Designing a minibinder against protoporphyrinogen oxidase

The target was protoporphyrinogen oxidase from Candidatus Methanoplasma termitum. Every structure here was computed, and the effect of each mutation was judged from a model's assessment of the interface, not from experiment.

Target sequence: MGNKMPAKAVIYTSRLGKTRKIAKYIAKELHADEFDLKKQSVIDLSKYDHIVLGTGICAGKPYGALVSFLNENRNQLINKKESLFISCMYDDMKGVNQLERVSSELKIRDAFFFHGKGEKNDAGMEVSVDEFIKEMLKR

Starting design: GLSEEEEEEIEAAAAEVFAQLEALLAALPDTKMALKVRRALRLLRQHRGPGYSARSKRRVIREMRELVREVVRALRAQ

Predicted starting complex, target first:
Amino acid sequence: MGNKMPAKAVIYTSRLGKTRKIAKYIAKELHADEFDLKKQSVIDLSKYDHIVLGTGICAGKPYGALVSFLNENRNQLINKKESLFISCMYDDMKGVNQLERVSSELKIRDAFFFHGKGEKNDAGMEVSVDEFIKEMLKR
Amino acid sequence: GLSEEEEEEIEAAAAEVFAQLEALLAALPDTKMALKVRRALRLLRQHRGPGYSARSKRRVIREMRELVREVVRALRAQ
Repeated sequence: MGNKMPAKAVIYTSRLGKTRKIAKYIAKELHADEFDLKKQSVIDLSKYDHIVLGTGICAGKPYGALVSFLNENRNQLINKKESLFISCMYDDMKGVNQLERVSSELKIRDAFFFHGKGEKNDAGMEVSVDEFIKEMLKR
Repeated sequence: GLSEEEEEEIEAAAAEVFAQLEALLAALPDTKMALKVRRALRLLRQHRGPGYSARSKRRVIREMRELVREVVRALRAQ
């Protein structure tokens, strides 16, 4: 029972390391393979049922490496569950509005944002990241 | 002081606006507006929890009240 979980990949792009730190934590907790798009742009997606995507935001836009990856792999992703997390500075409705725009641009409705200003757990990670992980385990 | 009373007032206001948004979500036909309201409810739920100042909680409540007005206007225009 417990050994039959959906195979998951965490695929991310990070400019300053914040998204990378979050992605590595998520991948560890989900027992998922992790892929840094700065290091590897071609990924064998056939192994995975659930793709967890992560990006930082610059000028309201996700990083181009993630956009390129999604465009180049669109056909392979049709049958997979896609979830998105973004790392942003906002802790208010600006964050919600930014997530809405990015979610629409990337065509990923299962989308969440982290703002870095909330309560931290014992590992120094935002509690909201643990909440995201709990949601991903339901997928 | 009034610290505990102040926290109760903030939580009551948060619960009120949360219930308003939930009711509006049930009435919304617009997929984009409904998604925005769902995400706003998640944000408000997070801010009702520990780790946020009274000032931060009040700011989010004020913004959610503005969203309630936005959604009401959108529903009336249909």

The 78-residue binder lay against the target mainly through its second and third helices. Along helix 2, binder Lys36, Arg39, Arg42, Leu43 and His47 met a surface that included target Asp91, Val96, Asn97, Leu99 and Phe112. Helix 3 faced the target's Asp91–Met93 loop, and binder Tyr52, between these helices, reached target His115 and Gly118.

Each step was made on the working design, the best so far, and compared with it. Mutated residues are always the binder's, and the partners they contact are the target's.

Step 1. Lys36→Tyr, Gln46→Lys, Tyr52→Ser and Glu63→Arg were made together. Lys36 had hydrogen-bonded to Asn97, Gln46 grazed Ser128 and Glu131, Tyr52 lay on His115 and Gly118, and Glu63 held Met93. The variant came out far behind in the prediction. The model could not place it reliably, perhaps because several hydrogen-bonding side chains changed at once.

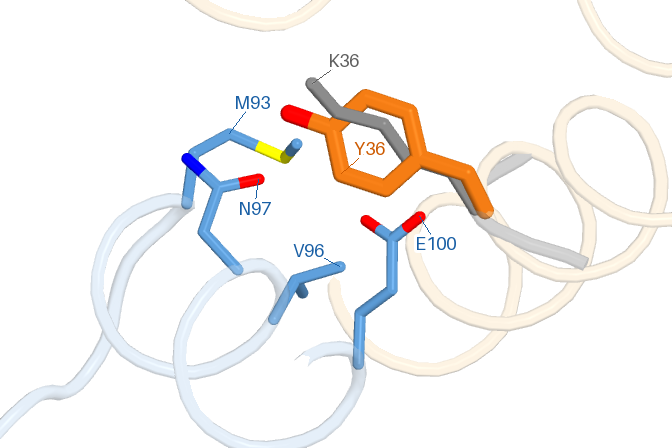
Lys36→Tyr, laid onto the earlier pose near Asn97 and Glu100, with the old side chain gray, the new one orange and target residues blue. Only one of the repeated predictions is pictured each time, with dashes for its possible hydrogen bonds; the discussion ignores those that don't recur across predictions.

Step 2. Leu43→Phe altered a residue nestled against Asp92, Met93 and Val96, and Gln46→Arg one at the rim. Together they were predicted to diminish binding. No dependable pose emerged; a rigid ring may fit poorly where leucine sat, though Arg46 could also be responsible.

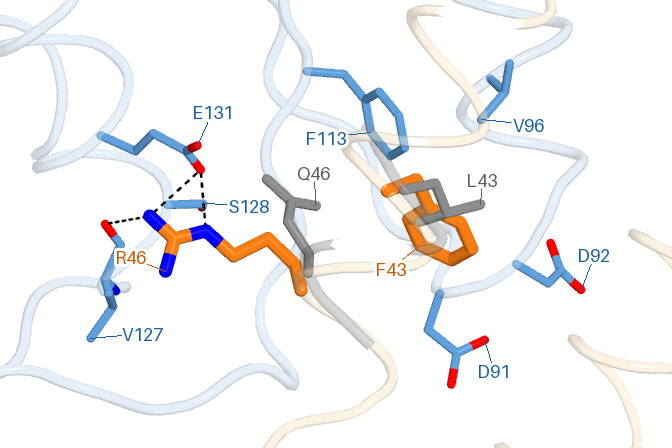
Leu43→Phe and Gln46→Arg, with target Asp92, Val96, Phe113 and Glu131.

Step 3. Gly51→Tyr enlarged a loop residue that skimmed Lys117 and Glu119, while Glu63→Met replaced a hydrogen-bond partner of the Met93 backbone. The modelled interface deteriorated sharply, leaving the pose uncertain. Methionine cannot reproduce that bond, and tyrosine may have restricted the loop.

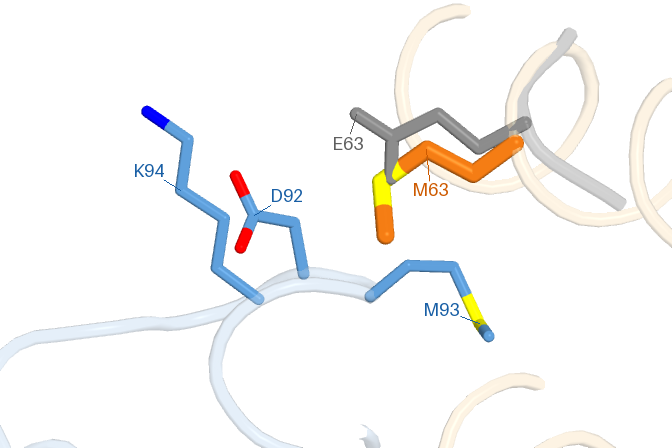
Glu63→Met, laid onto the earlier pose beside target Asp92, Met93 and Lys94.

Step 4. Leu43→Pro, Arg59→Ile and Glu63→Asp all concerned the target's Asp91–Met93 loop, where Leu43 packed, Arg59 formed salt bridges to Asp91 and Asp92, and Glu63 bonded to the backbone. This variant was much less likely to bind, by the model, and had no settled position. Proline tends to break helices, and isoleucine cannot pair with acids.

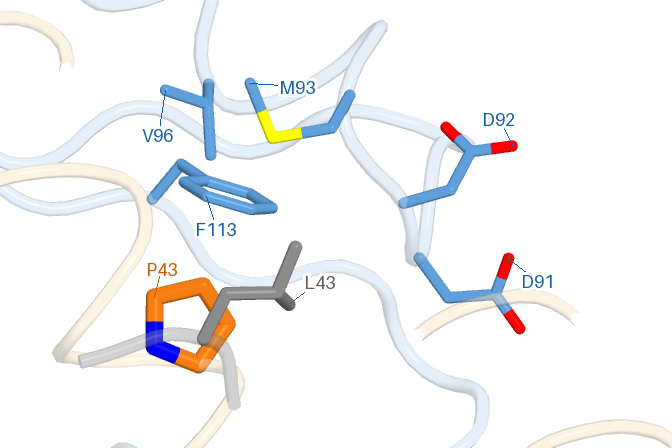
Leu43→Pro, laid onto the earlier pose near target Asp92, Met93 and Val96.

Step 5. Gln46→Val changed the lightly engaged rim residue, and Arg59→Trp the partner of Asp91 and Asp92. The modelled interaction got much weaker. With no trustworthy pose to inspect, the loss of a positive charge facing these acids is a plausible but unproven cause.

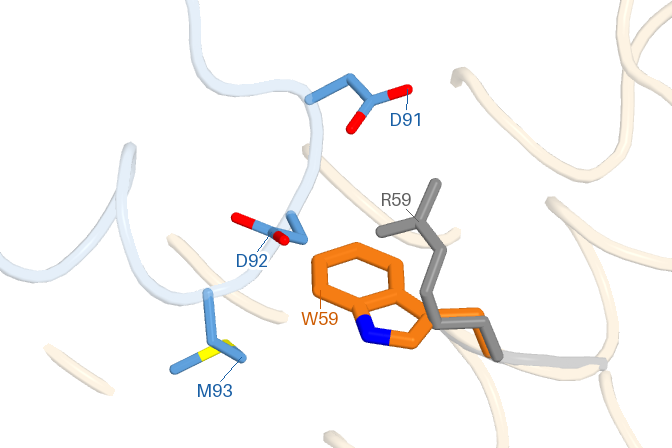
Arg59→Trp, laid onto the earlier pose by target Asp91, Asp92 and Met93.

Step 6. Glu7→Ala, away from the interface, accompanied Arg39→Ala and Arg42→Lys. Arg39 had touched Leu99 and hydrogen-bonded to Ser103 and the Arg109 backbone; Arg42 rested on Phe112. The variant came out far ahead in the prediction and became the working design. Ala39 sat on Val96 and Lys42 kept Phe112. Binder Lys32 and Leu35 gained contact with target Glu100, and binder Asp30 formed a backbone hydrogen bond with target Arg109, although Tyr52 lost its bond to His115. Removing a long side chain may have let helix 2 settle better, but no mutation was tested alone.

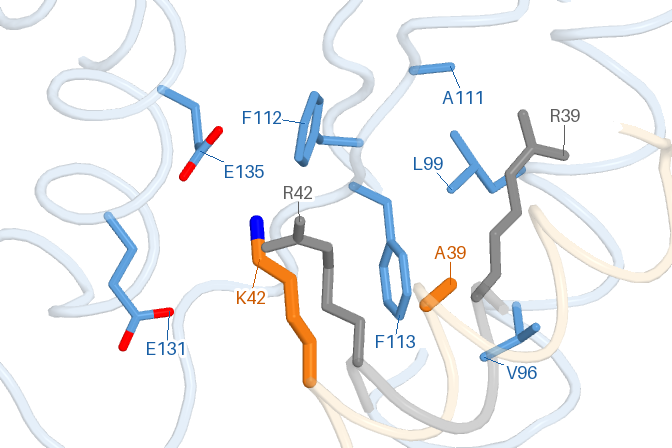
Arg39→Ala and Arg42→Lys, with target Val96, Leu99 and Phe112.

Step 7. Next came Leu35→Trp and Lys36→Gln. Leu35 had lain against Glu100 and Ala111, and Lys36 against Val96, Asn97 and Glu100. The modelled interface deteriorated greatly. Trp35 spread from Glu100 to Ser103, Ser104 and Lys107–Arg109, and Gln36 kept the Asn97 bond, but the binder's Asp30 bond disappeared. The large ring may have displaced the helix, and glutamine removed a positive charge beside Glu100.

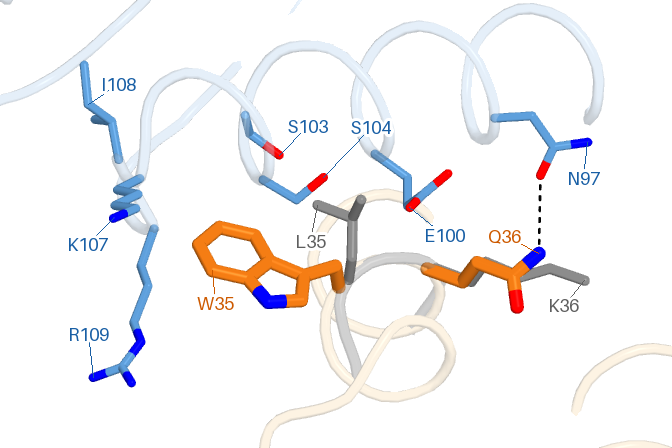
Leu35→Trp and Lys36→Gln, with the old binder laid onto the new pose near target Asn97, Glu100 and Arg109.

Step 8. Asp30→Glu and Thr31→Asp changed residues beside Arg109, while Leu43→Asn and His47→Arg changed residues packed on Asp91, whose backbone also bonded to His47. The set was predicted to diminish binding severely, and the model found no convincing placement. Swapping leucine for a small polar residue may have cost packing, though any of these mutations could have contributed.

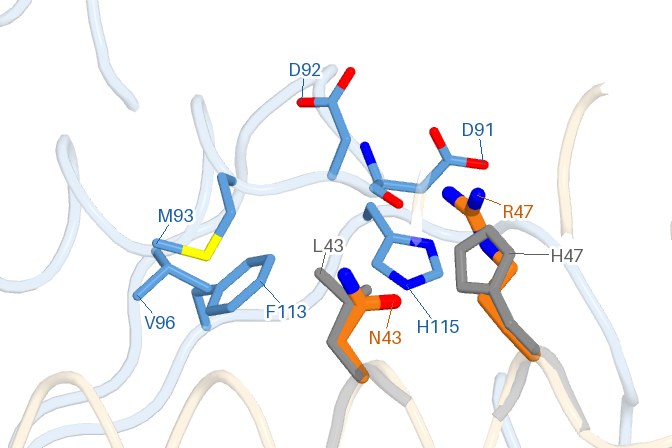
Leu43→Asn and His47→Arg, laid onto the earlier pose near target Asp91, Asp92 and Val96.

Step 9. Met64→Tyr and Leu67→Tyr replaced neighbours on helix 3 that both leaned on Met93. In the prediction, the pair fell well behind. Both tyrosines still touched Met93, so the contacts explain little; two rings around one methionine may have been too crowded.

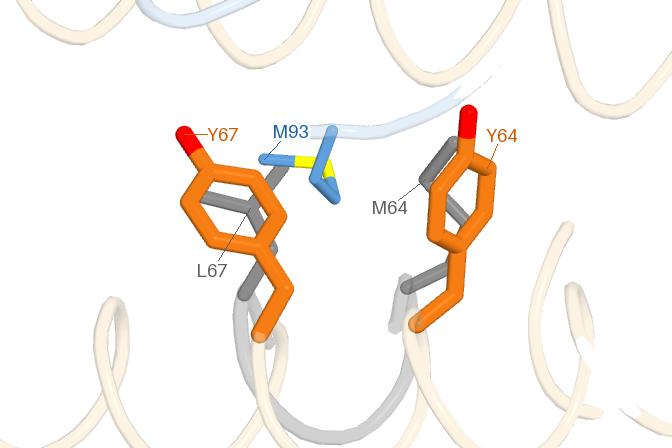
Met64→Tyr and Leu67→Tyr around target Met93.

Step 10. Leu35→Met, at the contact with Glu100 and Ala111, was combined with Lys42→Gln, at the contact with Phe112. The modelled interaction got weaker. Met35 packed against Leu99 and Glu100, but Gln42 only brushed Phe112. A longer, positively charged side chain probably suits that aromatic ring better.

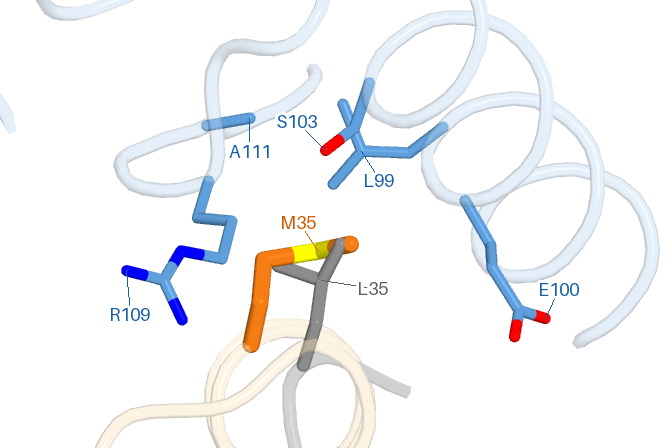
Leu35→Met, with target Leu99, Glu100 and Ala111.

Step 11. The mutations were Thr31→Arg, Ala40→Val, Tyr52→Arg and Glu63→Arg. Thr31 had grazed Arg109, Ala40 grazed Met93 and Val96, Tyr52 rested on Gly118, and Glu63 held Met93. By the model, binding became far less likely, with no reliable pose. Arg31 and Arg52 might have been repelled by target Arg109 and Lys117, respectively.

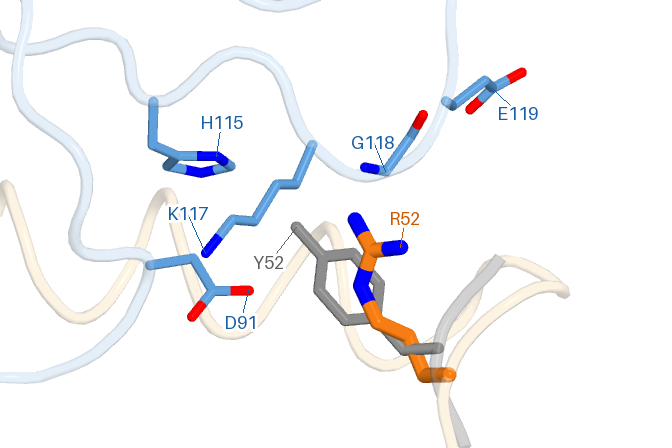
Tyr52→Arg, laid onto the earlier pose near target His115, Lys117 and Gly118.

Step 12. This step joined Asp30→Glu, Gln46→His and Glu63→Gln. Asp30 had bonded to Arg109, Gln46 to His115, and Glu63 to the Met93 backbone, close to the like-charged Asp92. The modelled interface was essentially unchanged, and the working design stood. Gln63 kept its backbone bond and added one to Asp92, His46 shifted to Ser128 and Glu131, and Glu30 nearly left Arg109. Gains and losses may have cancelled.

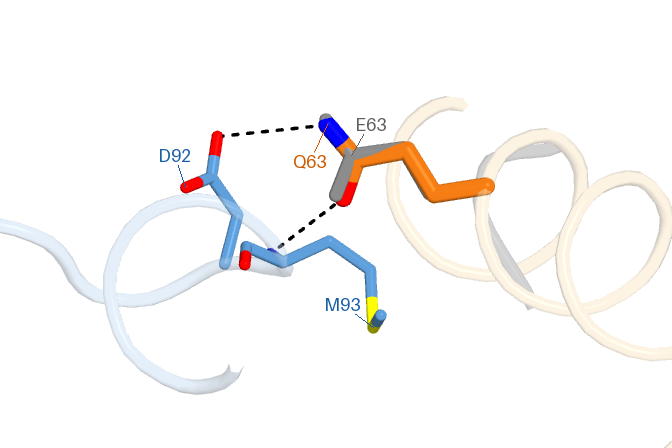
Glu63→Gln beside target Asp92 and Met93.

Step 13. Lys42→Arg restored the original residue over Phe112, and Leu67→Tyr enlarged a contact with Met93. The modelled interface improved, and both mutations were carried forward. Arg42 stayed on Phe112 and also hydrogen-bonded to the Ala111 backbone, a possible source of the gain. Tyr67 still packed on Met93, suggesting that the trouble in step 9 was Tyr64 or the pairing of rings.

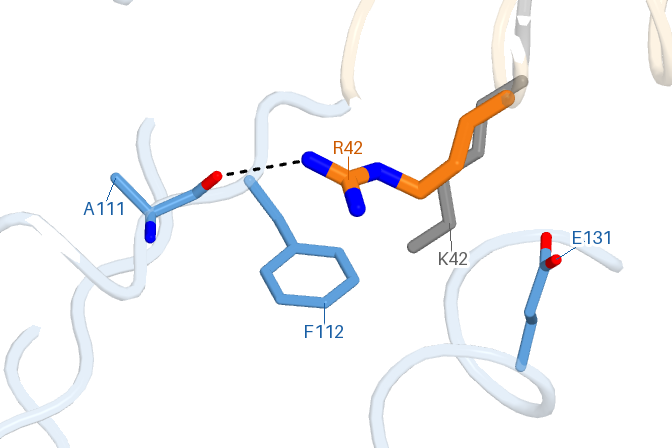
Lys42→Arg, with target Ala111, Phe112 and Glu131.

Step 14. Lys32→Arg, Arg38→Met and Glu63→Ile altered residues that, respectively, touched Glu100, grazed Arg109 and bonded to the Met93 backbone. The variant came out behind in the prediction. Arg32 gained a salt bridge to Glu100, but Ile63 could only pack, binder Leu35 left Leu99 and Glu100, and the Asp30 bond was lost. These losses seem to have outweighed the new charge pair.

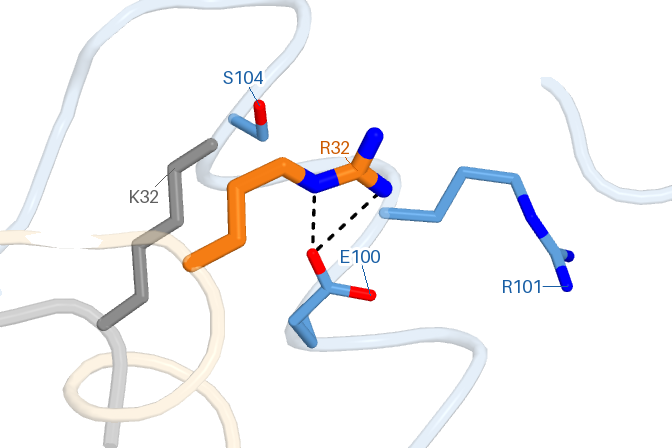
Lys32→Arg, with target Glu100, Arg101 and Ser104.

Step 15. Glu4→Pro, outside the interface, came with Leu35→Met, Glu63→Gln and Met64→Leu. Leu35 had touched Leu99, Glu100 and Arg109, while Glu63 and Met64 lay on Met93. The combination was predicted to boost binding and became the working design. Met35 kept Glu100 and Arg109, Gln63 bonded to both Asp92 and the Met93 backbone, and Leu64 drew back from Met93. Binder Lys36 gained a salt bridge to Glu100, Leu43 regained Val96, and Val60 reached Asp92. Relieving the repulsion at Asp92 may have helped, although Gln63 had brought no net gain in step 12.

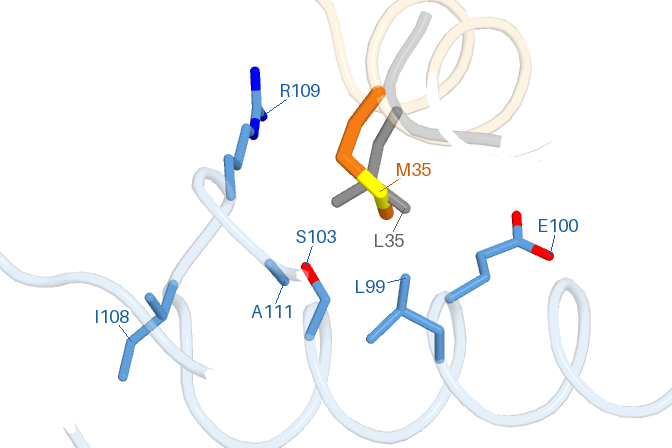
Leu35→Met, with target Leu99, Glu100 and Arg109.

Step 16. Ala39→Val and Ala40→Tyr added bulk where the alanines had, respectively, packed on and grazed Val96, and Tyr67→Trp did so over Met93. The modelled interaction got far weaker. All the new residues made contact, but binder Lys36 lost Val96 and its bond to Asn97, and Met35 lost Glu100. The added volume probably wedged helix 2 away.

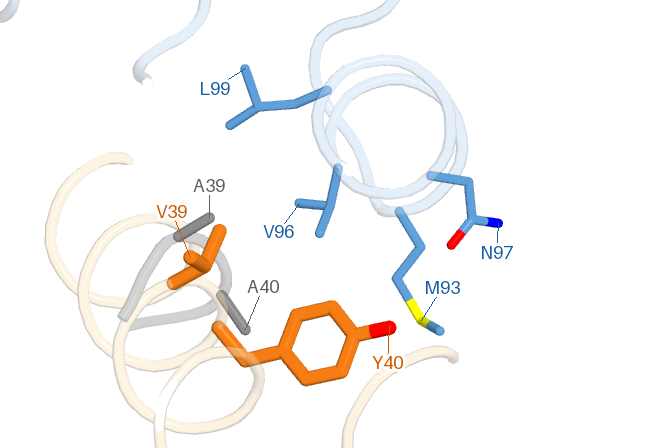
Ala40→Tyr and Ala39→Val, with target Met93, Val96 and Asn97.

Step 17. Thr31→Ser, Gly51→Asn and Leu64→Ile changed residues in faint contact with Arg109, Gly118–Glu119 and Met93, respectively. Predicted binding hardly moved, and none was kept. Asn51 packed on Glu119 and Ile64 on Met93, perhaps offsetting lost contacts at binder Pro50 and Tyr52 and the loss of the Arg59 salt bridge to Asp91.

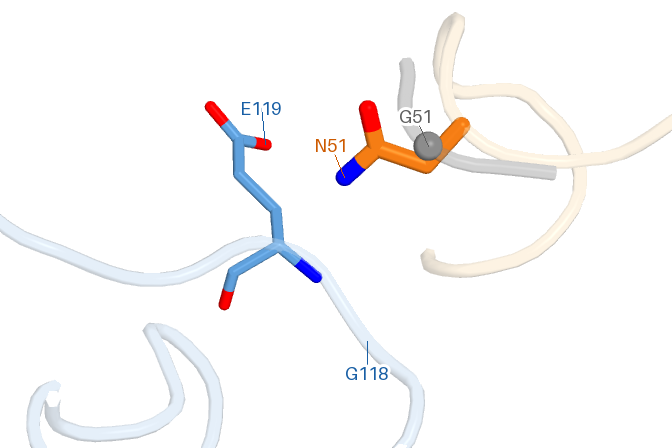
Gly51→Asn beside target Gly118 and Glu119.

Step 18. Met35→Leu, Arg42→Gln, Gln46→Asp and Gln63→Glu were applied together. Met35 had touched Glu100 and Arg109, Arg42 held Ala111 and Phe112, Gln46 bonded to His115, and Gln63 to Asp92 and Met93. The modelled interface deteriorated. Leu35 still packed and Asp46 kept His115, but Gln42 lost both partners and Glu63 again set acid against acid. Those last changes are the likeliest causes.

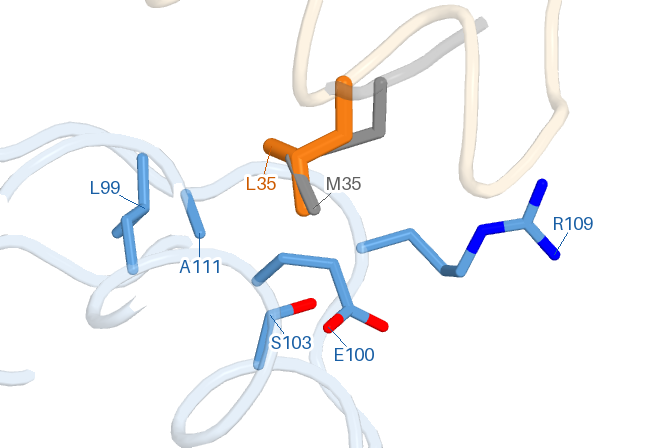
Met35→Leu, with target Leu99, Glu100 and Arg109.

The best design overall was that of step 15, which had a confidently modelled interface and came out far ahead of the start in the prediction. It carried Glu4→Pro, Glu7→Ala, Leu35→Met, Arg39→Ala, Glu63→Gln, Met64→Leu and Leu67→Tyr.

Final design: GLSPEEAEEIEAAAAEVFAQLEALLAALPDTKMAMKVRAALRLLRQHRGPGYSARSKRRVIRQLREYVREVVRALRAQ

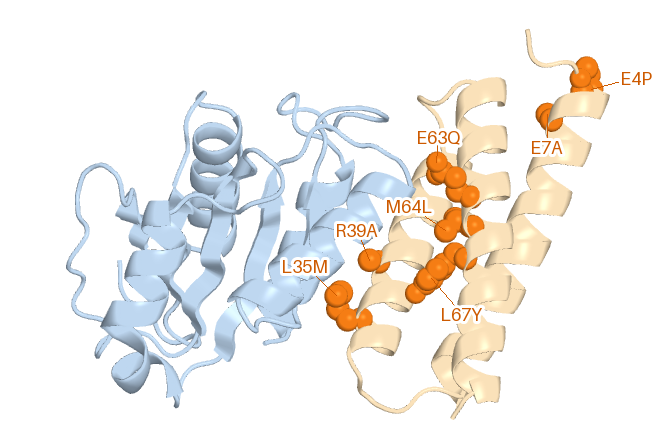
The final complex, with the target pale blue, the binder pale orange and side chains that differ from the start as orange spheres.

Because mutations came in groups, what this target wants can only be inferred. On binder helix 2, the predictions favor methionine or leucine at 35, lysine at 36 for target Asn97 and Glu100, and small residues at 39 and 40 over Val96. They favor arginine at 42 for Ala111 and Phe112, leucine at 43, and hydrogen-bonding residues at 46 and 47 for His115 and Asp91. Binder Pro50 and Tyr52 cover the target's Gly118–Glu119 loop. On helix 3, the predictions favor arginine at 59 against Asp91 and Asp92, a neutral amide at 63, and an aliphatic residue at 64, with tyrosine accepted at 67 beside Met93. They argue against large rings at 35, 40 and 64, glutamine at 42, replacing Leu43 or Arg59, and arginine or a nonpolar side chain at 63.